# Side-chain substitutions in a minibinder against a DUF4142 protein

The target is a DUF4142 domain-containing protein from Betaproteobacteria, possibly a single domain of it. Its binding site is mostly helical, with hydrophobic, polar and charged side chains. All structures and binding effects described here are computed, and none is an experimental measurement.

Target sequence: MRNNLSFFVASVFVIATSSALSQTFVPNDAQILGIIITANTVDIDTSKLAIKISEDKETKIFSERMVIDHLDMNKQAIALAEKQKLSITESDASKNIKYVGEVVIARLESLKGKHFDKAYIDNEVIDHEVLLDTLDKILIPNAQMTELKDALVKFRQSAAAHLEHAKFIQTTVK

Starting binder, 76 residues in three helices: MLSVEELNRIYIELLREAPELYKDDDDEDGMEDFNRFLRLAYYFNKIFILYDDSDEVKKEYADLLEQMAEIVRRKR

In silico complex, binder last:
């Protein structure tokens, strides 16, 4: 009947007023790794585009940080999967992350100058807000392996710092 | 009520159409509307996965898709 997703709706969804009584899926550790690696990879690709296109100094610095930090997160996630003999598995969640990533890239490729910078930074804020909520409500609580849970907590710390940086640029780049 | 498969088809069509409709749109209102569309699409990372076919989940999905469709419809 109803649901189980109340914490998701309360914390993130400013635009949607439906309150979401929707259910969250419960990923296993292999799917959690797949979700994180896919999210990082999409942000790496999006941020590489910003390195190429952006002419704003602060936006370029941020995009370079995104590439470096998310590559490092992926390196750590892959090393953990190898050490713990965990599979890295695609899920419908990781497929949707790819779909949305393609939409974002197509949008950004159509923009230039400060309109590109604004669209890129706005996307980074939205993406990291959703990532933090997903980590807090779904990934960290459902991670079974202690080492994976510990890694996700570290990834959360980085994502929170990324969000604060993006929000700062969002208010100054206008 | 639409099935999950029909809702998924509508969602994919919206994702395909939106970047074309907003191509080169750098107007402030257009950019804000696209950000609202993106927030809804990002939300589906958690719901779209479709593991629950209950009427309650389908209703929420349909309501969110209607919000996305309205953004696209106004742009047309």
């Amino acid at each position: 009947m109803r649901n189980n997703l109340s914490f998701f709706v309360a914390s993130v969804f400013v635009i949607a007023t439906s309150s979401a009584l929707s259910q969250t899926f419960v990923p296993n550790d292999a799917q959690i790794l797949g979700i994180i690696i896919t999210a990082n990879t999409v942000d790496i690709d999006t941020s590489k585009l910003a390195i190429k296109i952006s002419e704003d100094k602060e936006t370029k610095i941020f995009s370079e940080r995104m590439v470096i930090d998310h590559l490092d997160m992926n390196k750590q996630a892959i090393a953990l999967a190898e050490k713990q003999k965990l599979s890295i598995t695609e899920s419908d969640a990781s497929k949707n992350i790819k779909y949305v990533g393609e939409v974002v890239i197509a949008r950004l490729e159509s923009l230039k100058g400060k309109h590109f910078d604004k669209a890129y930074i706005d996307n980074e804020v939205i993406d990291h807000e959703v990532l933090l909520d997903t980590l807090d409500k779904i990934l960290i609580p459902n991670a079974q392996m202690t080492e994976l849970k510990d890694a996700l907590v570290k990834f959360r710390q980085s994502a929170a710092a990324h969000l604060e940086h993006a929000k700062f640029i969002q208010t100054t780049v206008k | 009520m639409l099935s999950v498969e029909e809702l998924n088809r509508i969602y994919i069509e919206l994702l395909r159409e939106a970047p074309e409709l907003y191509k080169d749109d750098d107007d402030e209102d257009g950019m804000e509307d696209f950000n609202r569309f993106l927030r809804l699409a990002y939300y589906f990372n958690k719901i779209f996965i479709l593991y629950d076919d209950s009427d309650e989940v389908k209703k929420e999905y349909a309501d969110l898709l209607e919000q996305m469709a309205e953004i696209v419809r106004r742009k047309r």

Each variant is built on and compared with the working design, the best predicted so far. Substitutions are always in the binder.

## Asp24Ser/Ile49Lys

The backbone of loop residue Asp24 hydrogen-bonds to target Ser110, while Ile49 in helix 2 rests against target Phe25 and Ala93. The variant underperforms badly in silico. The binder moves, Ser24 bonds through its backbone to target Arg107, and Lys49 only grazes the surface. A charge probably suits this hydrophobic spot poorly.

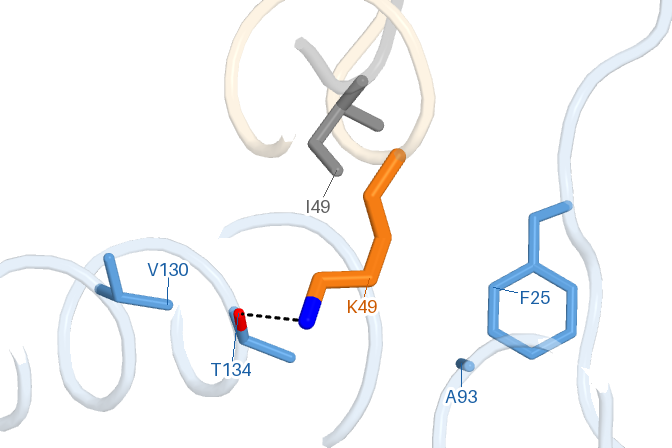
Ile49Lys near target Phe25, Ala93, Val130 and Thr134, with the old side chain gray and superimposed, the new one orange and target residues blue. These views use one predicted model apiece and draw its polar contacts as dashes; the description keeps to bonds found in a majority of the models.

## Phe48Glu/Ile49Arg

In helix 2, Phe48 touches target Asn96, next to Ile49 and its hydrophobic partners. The result is a large predicted loss. In the altered pose, Glu48 sits near the like charge of target Asp92 and Arg49 makes little contact. Repulsion and lost packing may both contribute.

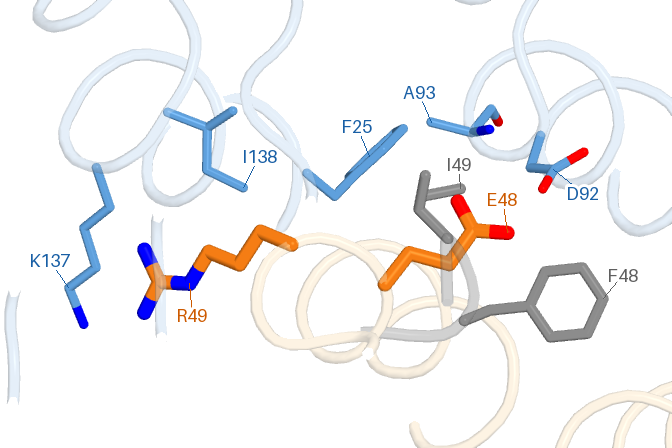
Phe48Glu/Ile49Arg, superimposed near target Phe25, Asp92, Ala93, Lys137 and Ile138.

## Met31Gln/Lys46Ala

Both positions are in helix 2. Met31 contacts target His115, Lys118 and Ala119, while Lys46 forms a salt bridge with target Asp133 and touches Ile138. The pair comes out ahead in the prediction and becomes the working design.

Gln31 hydrogen-bonds to target Arg107, Ala46 fits against target Thr134, and the binder repositions. An amide may suit the polar surroundings of 31, and a small residue at 46 may allow a closer approach, but their effects cannot be separated.

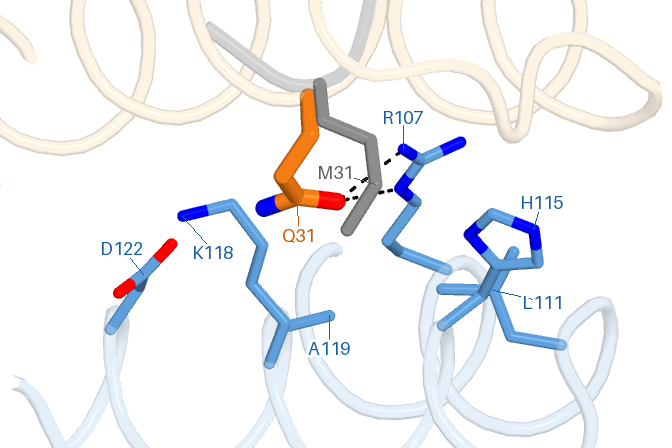
Met31Gln among target Arg107, His115, Lys118, Ala119 and Asp122.

## Tyr22Phe/Tyr51His

Tyr22 in helix 1 lies against target Arg107 and bonds to it through the backbone. Loop residue Tyr51 touches target Phe25. The predicted effect is strongly negative. Phe22 retains the backbone bond, but His51 leaves Phe25 as the binder moves. Losing that aromatic pairing is a plausible cause.

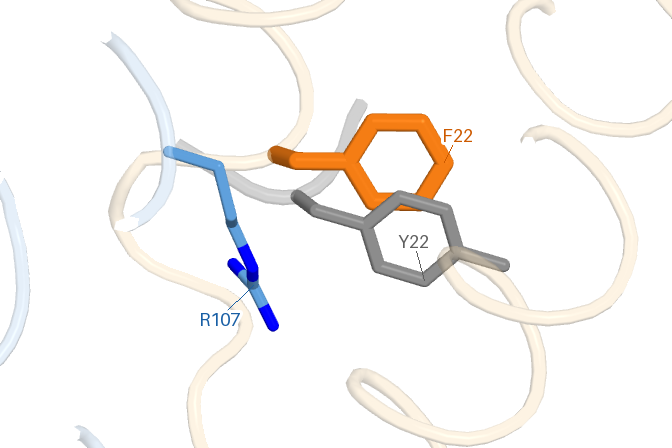
Tyr22Phe beside target Arg107.

## Gln31Glu/Asp53Asn

Gln31 donates or accepts hydrogen bonds through its amide and here engages target Arg107, while loop residue Asp53 has no stable partner. The prediction is essentially unchanged, so the working design stays. Glu31 bonds to target His115 instead, and Asn53 remains free. One polar contact apparently replaces another.

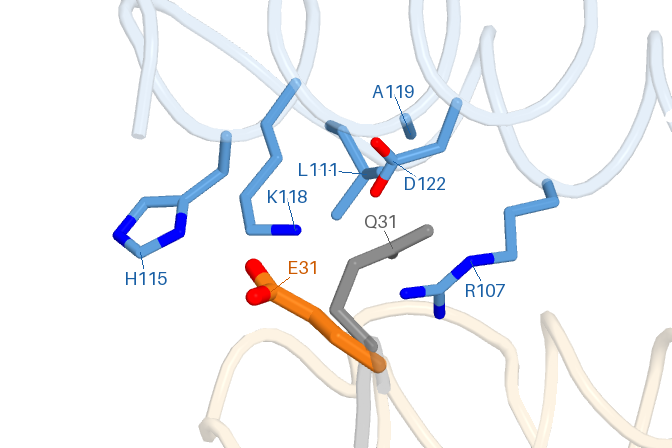
Gln31Glu near target Arg107, His115 and Lys118.

## Asp26His/Phe48Arg

Loop residue Asp26 touches target His115 and makes a backbone bond to it. Phe48 now rests on target Asp92 and Ala93. This variant comes out level in silico and is not kept. His26 adds contacts with target Ser110 and Leu111, and Arg48 forms a salt bridge with Asp92. Position 48 seems to tolerate a complementary charge.

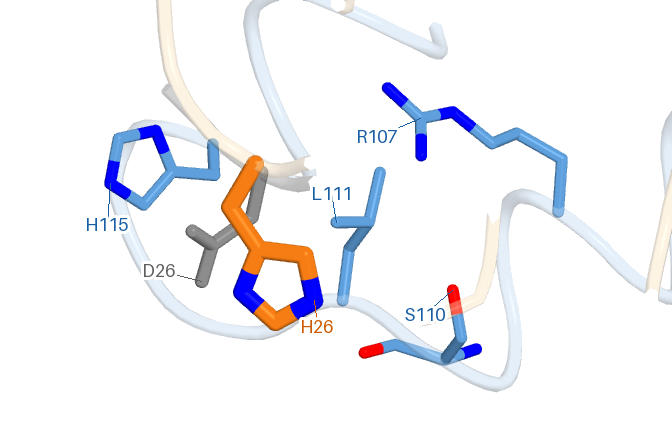
Asp26His near target Arg107, Ser110, Leu111 and His115.

## Gln31Tyr/Asp53Val

Gln31 sits among target Arg107, Lys118 and Ala119, and Asp53 has no lasting contact. The variant falls far behind in the prediction. Tyr31 makes several hydrogen bonds, including one to target Asp122, but the binder moves and helix 1 loses contacts with target Asn96 and Tyr99. The ring may be too bulky, or Val53, still without a partner, may disturb its loop.

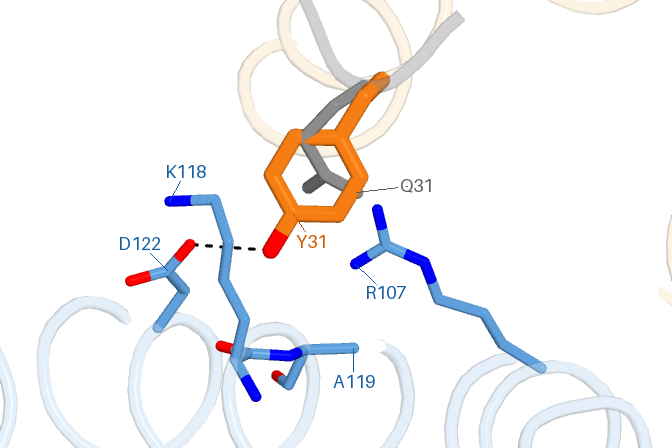
Gln31Tyr, superimposed near target Arg107, Lys118, Ala119 and Asp122.

## Asn8Tyr/Leu38Glu

Asn8 in helix 1 hydrogen-bonds to target Asn96, and Leu38 in helix 2 meets target Val104 and Asn123. A large predicted loss follows. Tyr8 gives up the bond and only brushes target Tyr99. Glu38 lies against target Val104 and Ile126, near Asp127. Placing an acid between hydrophobic groups and another acid is likely costly.

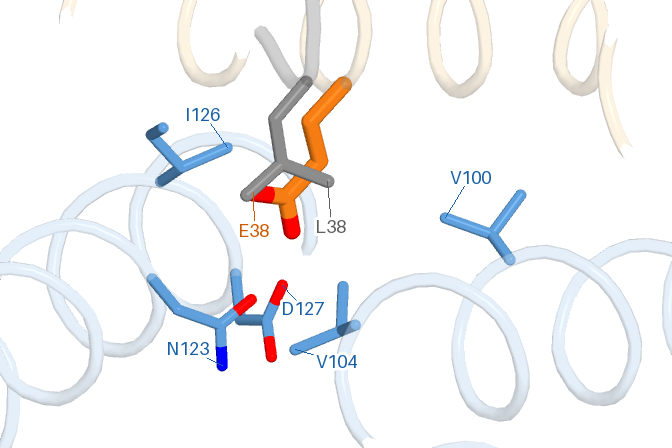
Leu38Glu among target Val100, Val104, Asn123, Ile126 and Asp127.

## Asp25Trp/Tyr43Phe

Loop residue Asp25 bonds through its backbone to target Arg107. Tyr43 in helix 2 touches target Val130 and hydrogen-bonds to Asp133. The variant underperforms by a wide margin in silico. Trp25 preserves the backbone bond, while Phe43 meets target Val12 in a changed pose. Either the missing hydroxyl or the tryptophan's bulk could be responsible.

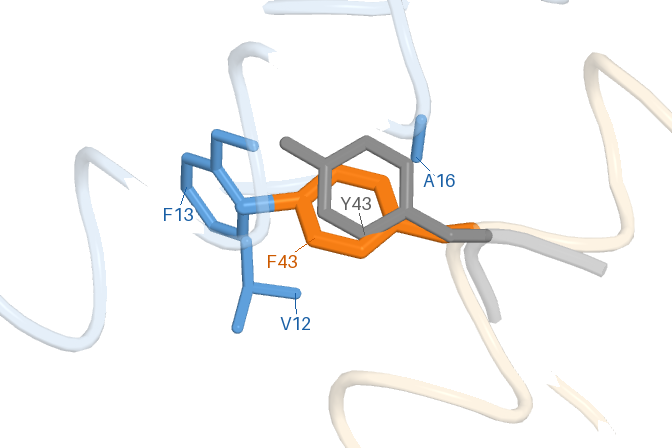
Tyr43Phe, superimposed near target Val12, Phe13 and Ala16.

## Asp26Glu/Asp53Thr

Asp26 contacts target His115, whereas Asp53 has no regular partner. The predicted effect is negative and large. Glu26 scarcely reaches His115, Thr53 stays free, and helix 1 loses contacts as the binder moves. The contacts leave the cause unclear, though threonine, like the earlier valine at 53, is beta-branched and may strain the loop.

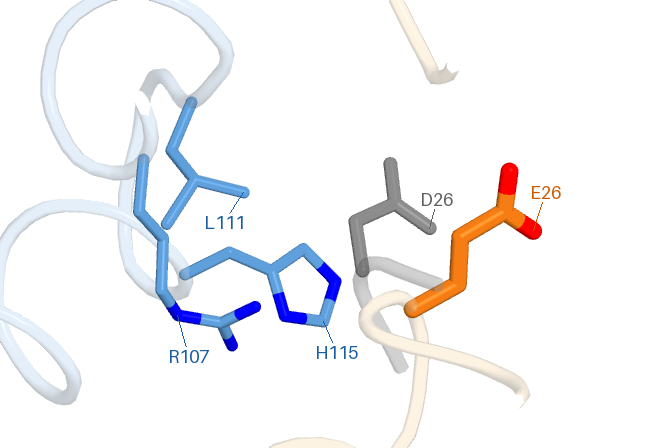
Asp26Glu, superimposed near target Arg107, Leu111 and His115.

## Pro19Lys/Tyr42Arg

Pro19 in helix 1 touches target Val103 and Ala106. Tyr42 in helix 2 covers target Val100, Ile126, Asp127 and Val130 and hydrogen-bonds to Asn123. This pair outperforms the working design in silico and takes its place.

Lys19 adds a salt bridge with target Glu102, and Arg42 adds one with Asp127 while retaining the Asn123 bond. Both long side chains can lie across hydrophobic surface and end at an acid, which probably explains the joint benefit. Removing a helical proline may also help.

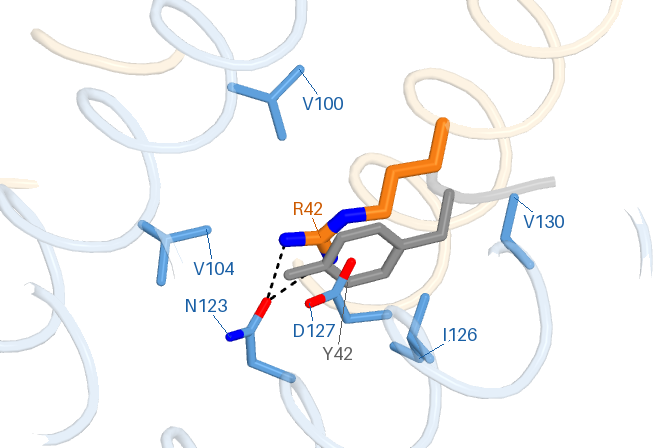
Tyr42Arg among target Val100, Asn123, Ile126, Asp127 and Val130.

## Asp25Leu/Asp26Thr

Asp25 now has both a backbone bond and a salt bridge to target Arg107, while Asp26 has no consistent contact. There is no clear predicted change, and the pair is set aside. Leu25 keeps only the backbone bond, and Thr26 engages target His115. This loop seems to depend largely on its backbone.

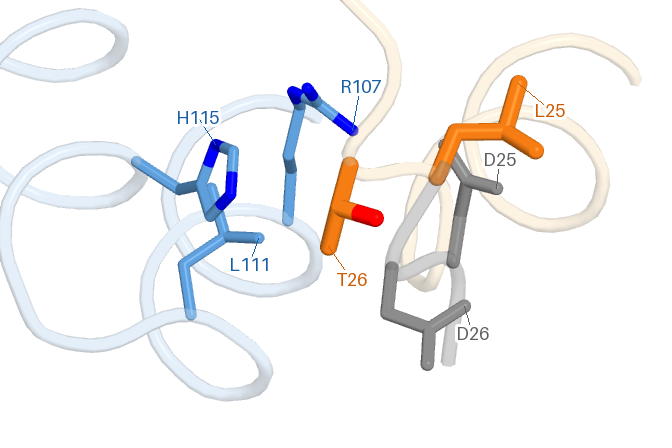
Asp25Leu/Asp26Thr near target Arg107, Leu111 and His115.

## Tyr11Gln/Lys19Leu

In helix 1, Tyr11 leans on target Asn96 and Lys19 spans target Glu102, Val103 and Ala106. The variant comes out behind in the prediction. Gln11 makes little contact, Leu19 makes none reliably, and the repositioned helix leaves target Tyr99. The two original side chains may together hold it in place.

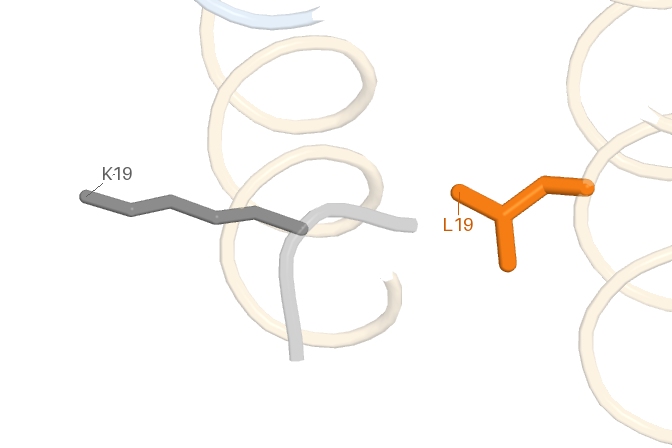
Lys19Leu, superimposed, with no target residue close enough to draw.

## Lys23Pro/Asp24Gly

Lys23 ends helix 1 against target Ala106, and Asp24 just brushes target Ser110. The predicted effect is neutral, leaving the working design unchanged. Pro23 still touches Ala106, and the Gly24 backbone bonds to target Arg107 and Ser110. These bonds may offset the loss of binder Asp25's salt bridge.

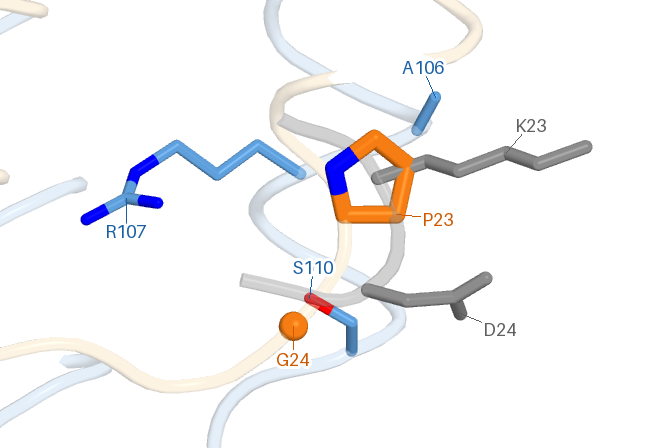
Lys23Pro/Asp24Gly near target Ala106, Arg107 and Ser110.

## Tyr22Phe/Glu60Lys

Tyr22 rests on target Arg107, and Glu60 in helix 3 touches target Phe8 and Val12. The prediction holds steady, and neither substitution is kept. Phe22 makes a backbone bond to Arg107, while Lys60 loses contact. This tolerance points toward Tyr51His as the cause of the earlier loss, although the working design has since changed.

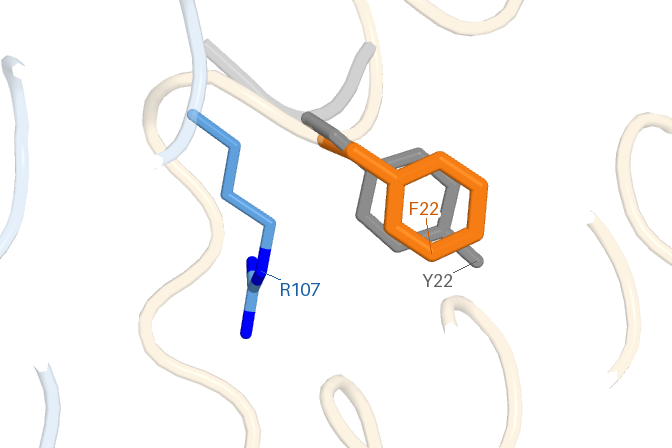
Tyr22Phe next to target Arg107.

## The resulting design

The best design carries Pro19Lys/Met31Gln/Tyr42Arg/Lys46Ala. It shows a large predicted gain over the start, with a confidently modelled interface.

Final sequence: MLSVEELNRIYIELLREAKELYKDDDDEDGQEDFNRFLRLARYFNAIFILYDDSDEVKKEYADLLEQMAEIVRRKR

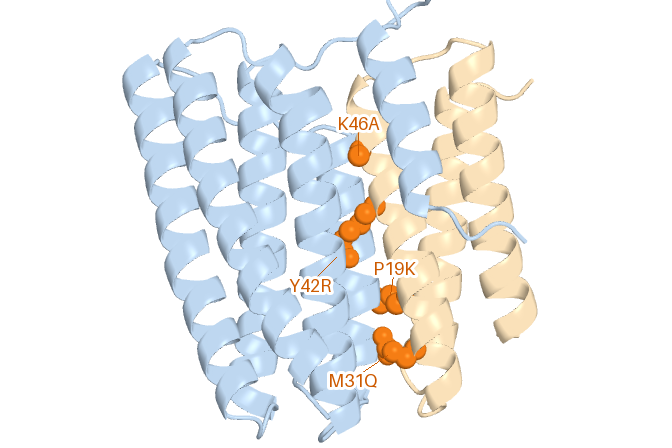
The final complex, with the target pale blue, the binder pale orange and substituted side chains as orange spheres.

## What this target wants from a binder

Helix 2 carries most of the modelled interface, supported by helix 1 along target Asn96 to Arg107. Because substitutions come in pairs, preferences at single positions remain inferences.

The predictions favor long basic residues at binder positions 19 and 42, facing target Glu102 and Asp127, a medium-sized polar residue at 31 and a small one at 46. They support keeping hydrophobic Leu38 and Ile49, along with Asn8 and the tyrosines at 11, 43 and 51. The binder loop at 23 to 26 accepts several substitutions while keeping backbone bonds to the target.

They disfavor acids at binder positions 38 and 48, near target Asp127 and Asp92, and positive charge at 49. Bulky rings at 25 or 31, glutamate at 26 and beta-branched residues at 53 also warrant caution. Extra local contacts bring no assured predicted benefit, especially when helix 1 loses its hold.